An exposed isoleucine sits on a strand of the ribonuclease P protein component from Actinomycetota, with a helix beside it and charged side chains nearby. A 92-residue helical minibinder is modelled against this site. The structures and binding outcomes described here all come from computation, and none has been measured.

Target sequence: MLAKSARLTESGDFARATKSGIRYSSTNFVGYLYLGELDEPARAGLIISKAVGSSVARHRLARKIRHCIFDNYASLPTGSLLVIRGLNNSAEADCKSEIATVVANLVRKAKDHAATK

Starting binder sequence: SLENEMESLSLTILWALNQMGMHPAADEIFEAFEAGDWEAVYRLALRLRRRAKRELAEVRGNPEREERRISLEKLIGYVEQFIAVYREWAAQ

Modelled complex:
Amino acid sequence: MLAKSARLTESGDFARATKSGIRYSSTNFVGYLYLGELDEPARAGLIISKAVGSSVARHRLARKIRHCIFDNYASLPTGSLLVIRGLNNSAEADCKSEIATVVANLVRKAKDHAATK
Amino acid sequence: SLENEMESLSLTILWALNQMGMHPAADEIFEAFEAGDWEAVYRLALRLRRRAKRELAEVRGNPEREERRISLEKLIGYVEQFIAVYREWAAQ
């Protein structure tokens, strides 16, 4: 599971990821990835749609998503900021498969975008 | 795009509100946002701006409320940005 120290805690970092980051959408998730310049650990945050269900259901899904993010953490570049947004049906999703795909595509697209400068 | 900016600002505002313990306000904005109703988000943002500025005036100058003051100033900044972006988007 993703450690608390690897979680986004600042609104400025959250804003930077969602505004300036590369976006990739799967069936049940939207991912945002910002490549920072500093040699700092990657950090991740999440937002889960209220349509997923109760507070208990959303917390359960949040734990599952953090586990899936942790499984892909090594692929995140140093200094990157990741936000995963769980959509209406994300509790029913194959979280392991979908999150792996989202992260892989975000990393690839973000590096391609940076390289065009 | 202006719509991408509104999305980012809306998500940032609701995240900030939850961090500050303002959960009912966050829920209202999130509901409007998920419905794709930018005008509703805008109207809620105007109301939120008034509320946040009022609270800022109440905590300003109190050293024991410094963290709250900083959070409110950041929140107001995001809300002001959303309002500006919405007005530009709506004028197209």

Each variant makes one mutation in the running best, initially the starting binder, and is compared with it.

## Binder Asp27

What does glutamine in place of Asp27 do? The variant is predicted to bind far more weakly. Aspartate packs against the target's Lys50 and forms a salt bridge with it, whereas the variant has no reliable placement. Losing the negative charge is the likely cause.

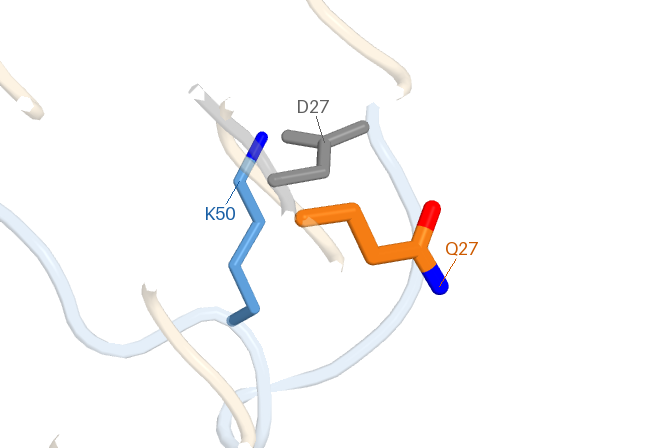
Glutamine in place of Asp27 near target Lys50, with the old side chain gray, the new one orange and target residues blue. The close-ups each come from a single predicted structure, whose polar contacts are dashed; only those that persist from model to model count as bonds in the text.

## Binder Tyr78

How does phenylalanine in place of Tyr78 fare? It is predicted to bind better and becomes the running best. Tyrosine, on helix 4, hydrogen-bonds to target Ser11 and the Gly12 backbone. Phenylalanine gives up those bonds but packs against both Ser11 and Ala15, while binder Thr12 gains contact with target Ser11, and binder Trp15 with target Leu8. Closer packing appears to outweigh the hydroxyl.

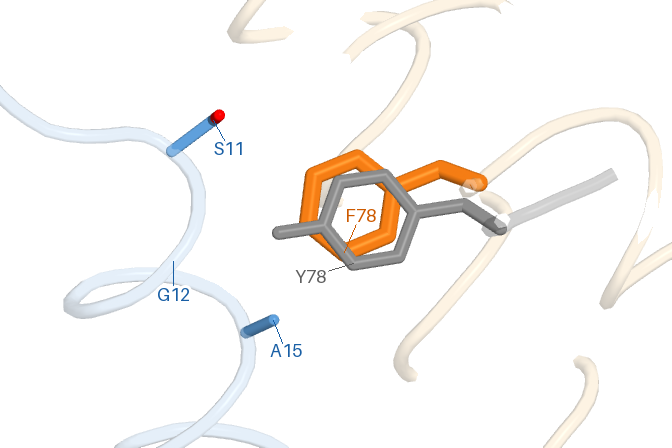
Phenylalanine in place of Tyr78, with target Ser11, Gly12 and Ala15.

## Binder Ser8

What happens with arginine in place of Ser8? Predicted binding is far worse. Serine, on helix 1, hydrogen-bonds to target Thr18 and the backbone of Ala15 and Lys19. With arginine, no convincing complex forms, probably because a long side chain cannot fit so close to the target's helix.

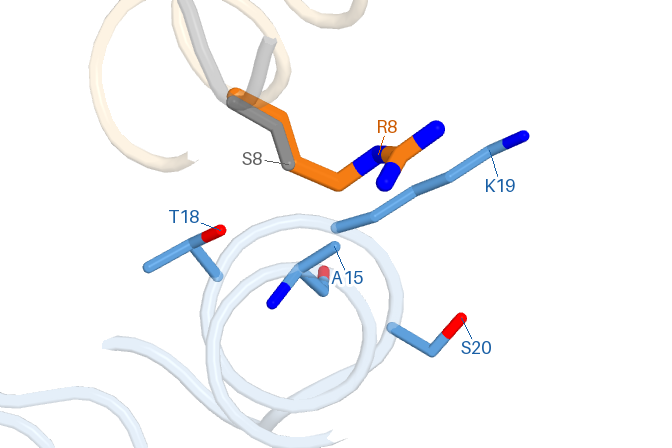
Arginine in place of Ser8, overlaid on the earlier pose, with target Ala15, Thr18 and Lys19.

## Binder Leu11

Does alanine in place of Leu11 matter? It is expected to reduce affinity sharply. Leucine rests against target Ile47, the exposed isoleucine, and alanine leaves the binder's position uncertain. A methyl group is presumably too small to cover this hydrophobic surface.

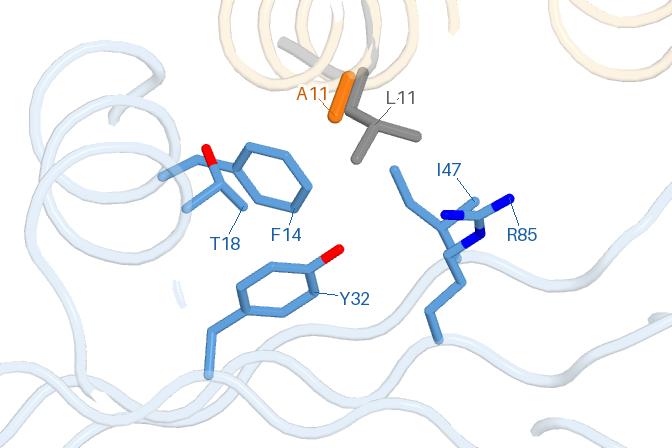
Alanine in place of Leu11, overlaid on the earlier pose, with target Phe14, Ile47 and Arg85.

## Binder Gln19

What follows from arginine in place of Gln19? The variant comes out ahead in the prediction and is carried forward. Glutamine has no lasting target contact, and arginine only grazes the target's Leu8 and Thr9. Binder Leu14 and Trp15 also lose packing against target Ile47, so the contacts do not explain the gain.

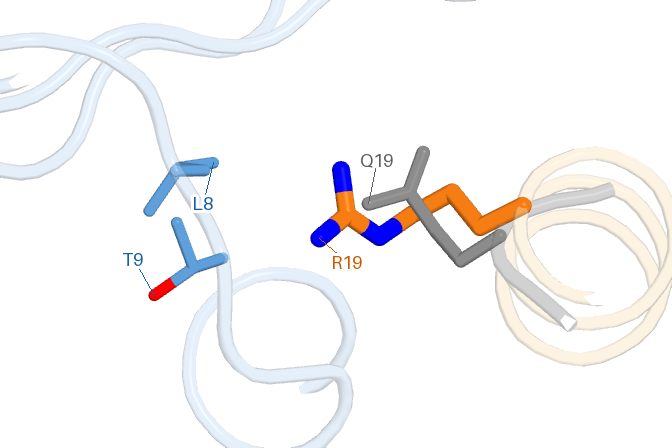
Arginine in place of Gln19, with target Leu8 and Thr9.

## Binder Glu7

How does lysine in place of Glu7 compare? It is predicted to be strongly deleterious. Glutamate hydrogen-bonds to target Tyr32, near Arg23 and Arg85, while the lysine variant finds no clear binding mode. Those arginines probably repel a positive charge.

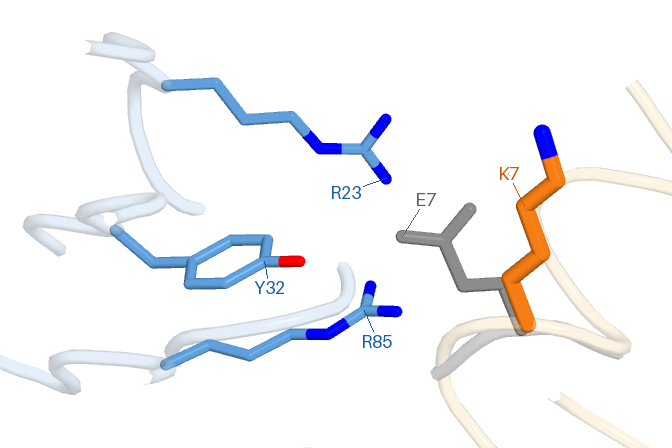
Lysine in place of Glu7, overlaid on the earlier pose, with target Arg23, Tyr32 and Arg85.

## Binder Phe30

What is the effect of valine in place of Phe30? The variant is predicted to bind more weakly. The ring reaches from helix 2 across target Ile47, Ile48 and Ser49, whereas valine meets only Lys50. Binder Glu34 gains a hydrogen bond to that lysine's backbone, apparently too little to replace the ring's coverage.

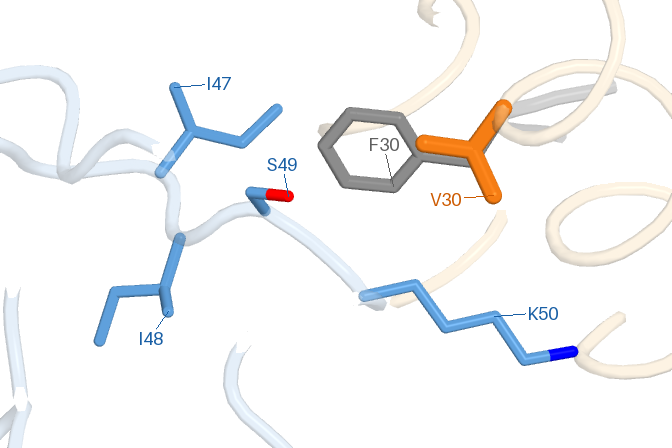
Valine in place of Phe30, with target Ile47 through Lys50.

## Binder Lys74

Where does histidine in place of Lys74 rank? It comes out behind in the prediction. Lysine's salt bridge with target Glu10 gives way to a faint touch on Ser11. Elsewhere, binder Trp15 gains packing with target Ile47 and binder Arg19 bonds to the target's Thr9 backbone, while binder Leu11 loses target Arg85. Histidine, shorter and mostly uncharged, seems a poor partner for Glu10.

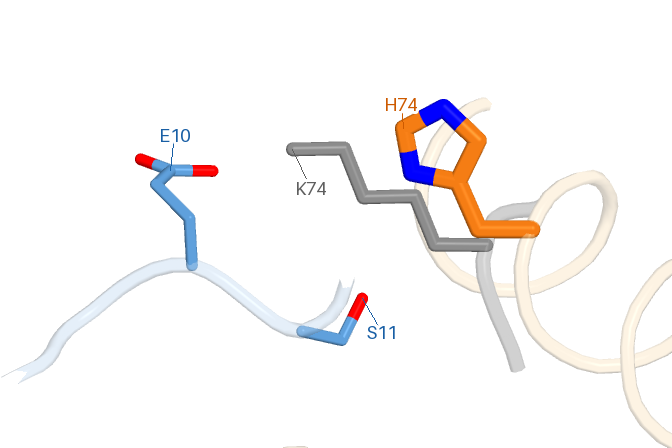
Histidine in place of Lys74, with target Glu10 and Ser11.

## Binder Glu34

What about histidine in place of Glu34? A large drop in affinity is expected. Glutamate lies against target Ser49 and hydrogen-bonds to it, but the variant cannot be placed with confidence. Histidine may lack the reach or charge that suits this loop.

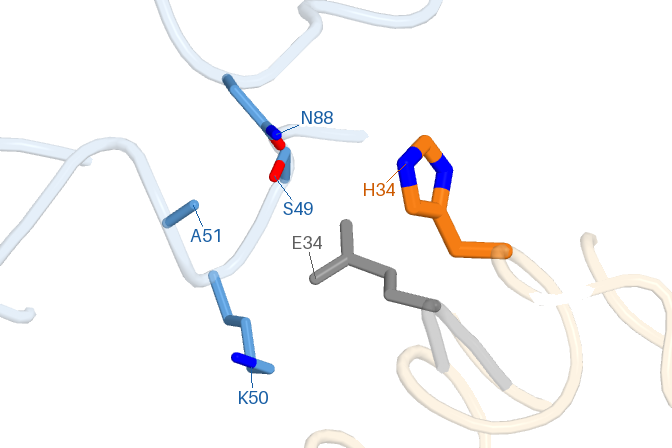
Histidine in place of Glu34, with target Ser49, Lys50, Ala51 and Asn88.

## Binder Phe30 again

How does threonine in place of Phe30 perform? It is predicted to bind worse. Like valine, it trades contact with target Ile47, Ile48 and Ser49 for Lys50 alone. Since one replacement is polar and the other is not, the shared problem is probably the missing ring.

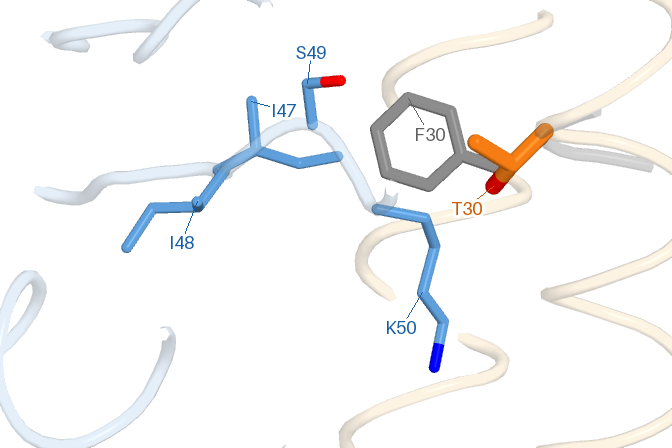
Threonine in place of Phe30, with target Ile47 through Lys50.

## Binder Leu11 again

What does histidine in place of Leu11 bring? The variant falls far behind in the prediction. Leucine now nestles against target Phe14, Ile47 and Arg85, and histidine yields no dependable complex. Together with alanine, this suggests that the position needs both bulk and nonpolar character.

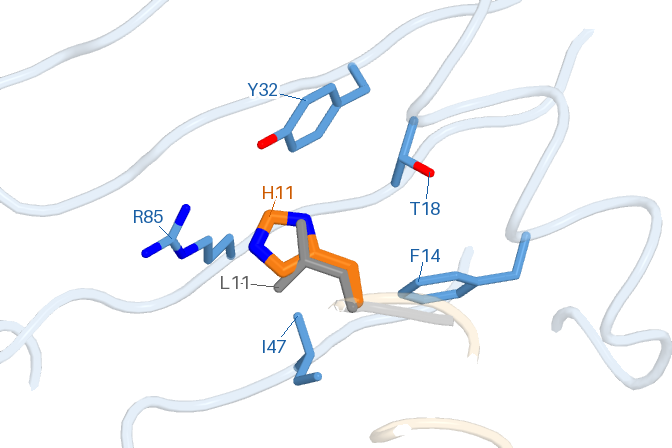
Histidine in place of Leu11, overlaid on the earlier pose, with target Phe14, Ile47 and Arg85.

## Binder Phe33

Does leucine in place of Phe33 change anything? It is expected to reduce affinity. Phenylalanine leans on target Arg85, while leucine keeps no consistent contact, and binder Glu7 loses its hydrogen bond to target Tyr32. A longer, flat ring plausibly suits arginine better.

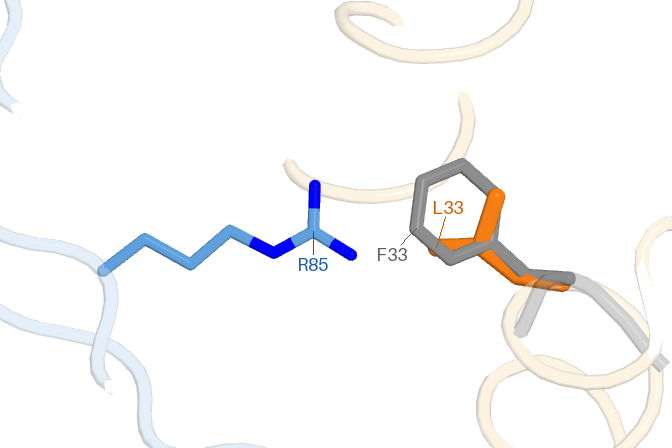
Leucine in place of Phe33, with target Arg85.

## Binder Leu14

What comes of isoleucine in place of Leu14? The variant is predicted to bind far more tightly and becomes the running best. Leucine only brushes target Ile47, whereas isoleucine packs against it. The two are the same size, so the gain probably comes from shape, with the earlier branch bringing nonpolar surface toward the target.

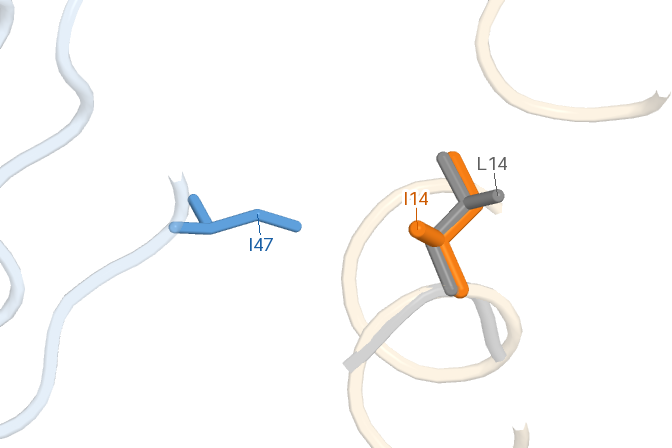
Isoleucine in place of Leu14, with target Ile47.

## Binder Glu7 again

How does aspartate in place of Glu7 fare? Predicted binding is much weaker. In the running best, glutamate forms a salt bridge with target Arg23 and a hydrogen bond with Tyr32. Aspartate scarcely reaches Tyr32 and Arg85. The charge is unchanged, so length seems to matter too.

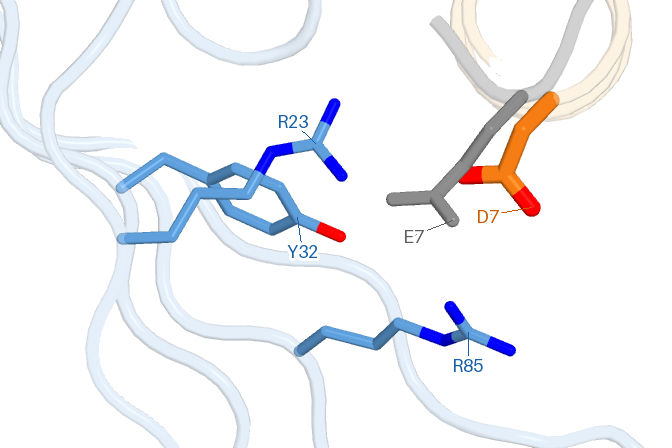
Aspartate in place of Glu7, with target Arg23, Tyr32 and Arg85.

## Binder Phe30 revisited

What happens with tyrosine in place of Phe30? The mutation is predicted to be roughly neutral, and phenylalanine stays. Both rings cover target Ile47, Ile48 and Ser49, suggesting that the ring does the work and the hydroxyl is merely tolerated.

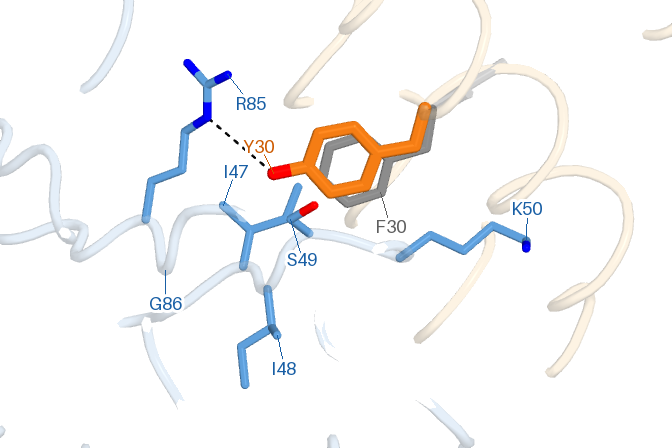
Tyrosine in place of Phe30, with target Ile47, Ile48, Ser49 and Arg85.

## Binder Trp15

Where does glutamine in place of Trp15 leave the design? It is predicted to bind far worse. Tryptophan spreads over target Leu8, Thr9, Glu10, Ser11 and Phe14, and with glutamine the binder has no well-defined position. A slim polar side chain presumably cannot fill that space.

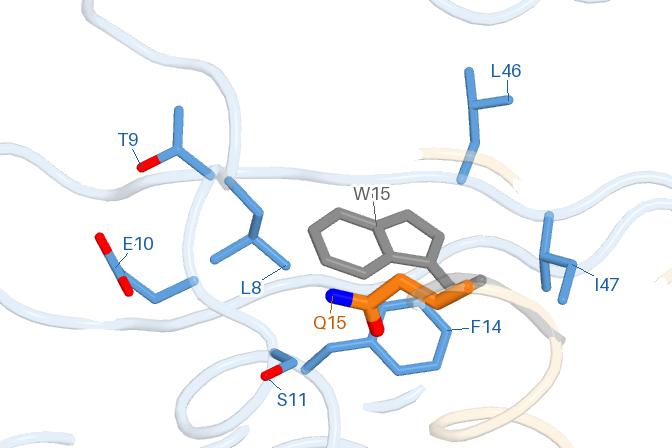
Glutamine in place of Trp15, overlaid on the earlier pose, with target Leu8 through Ser11 and Phe14.

## Binder Ser8 again

What does aspartate in place of Ser8 do? It is predicted to be highly deleterious. Serine's hydrogen bonds to target Thr18 and the Ala15 and Lys19 backbone give way to an uncertain arrangement. With arginine also disfavored, the spot seems to call for a small, neutral hydrogen-bonding group.

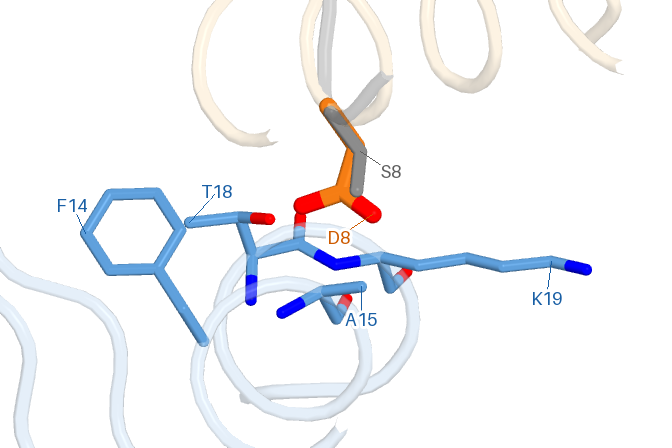
Aspartate in place of Ser8, overlaid on the earlier pose, with target Ala15, Thr18 and Lys19.

## What the predictions favor

The overall best carries isoleucine in place of Leu14, arginine in place of Gln19 and phenylalanine in place of Tyr78. It is predicted to bind far better than the start, with a confidently modelled interface.

Final binder sequence: SLENEMESLSLTIIWALNRMGMHPAADEIFEAFEAGDWEAVYRLALRLRRRAKRELAEVRGNPEREERRISLEKLIGFVEQFIAVYREWAAQ

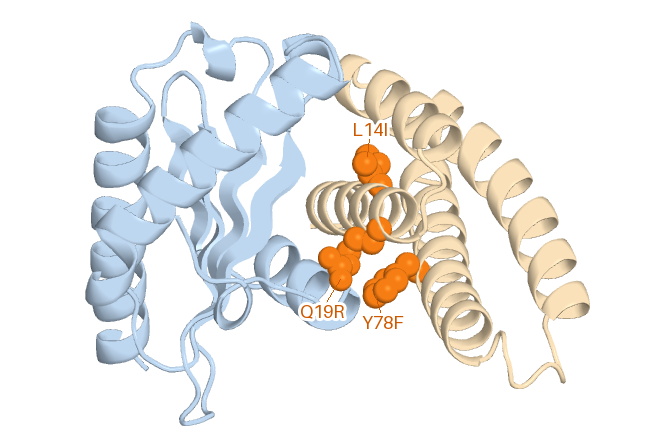
The final complex, with the target pale blue, the binder pale orange and side chains that differ from the start as orange spheres.

The predictions favor a closely fitted hydrophobic center, with binder Leu11, Ile14 and an aromatic ring at position 30 gathered around target Ile47. Binder Trp15 covers the target's loop and adjoining helix, and binder Phe33 lies against target Arg85. Phenylalanine is preferred to tyrosine at binder position 78, and arginine to glutamine at 19, the latter for unclear reasons.

Around that center, the favored polar side chains match their partners in charge and reach: binder Glu7 with target Arg23 and Tyr32, Asp27 with target Lys50, Glu34 with target Ser49, and Lys74 with target Glu10. Binder Ser8 is best kept small and uncharged. The predictions argue against shrinking the central side chains, replacing them with histidine or glutamine, removing paired charges, and shortening Glu7 or reversing its charge.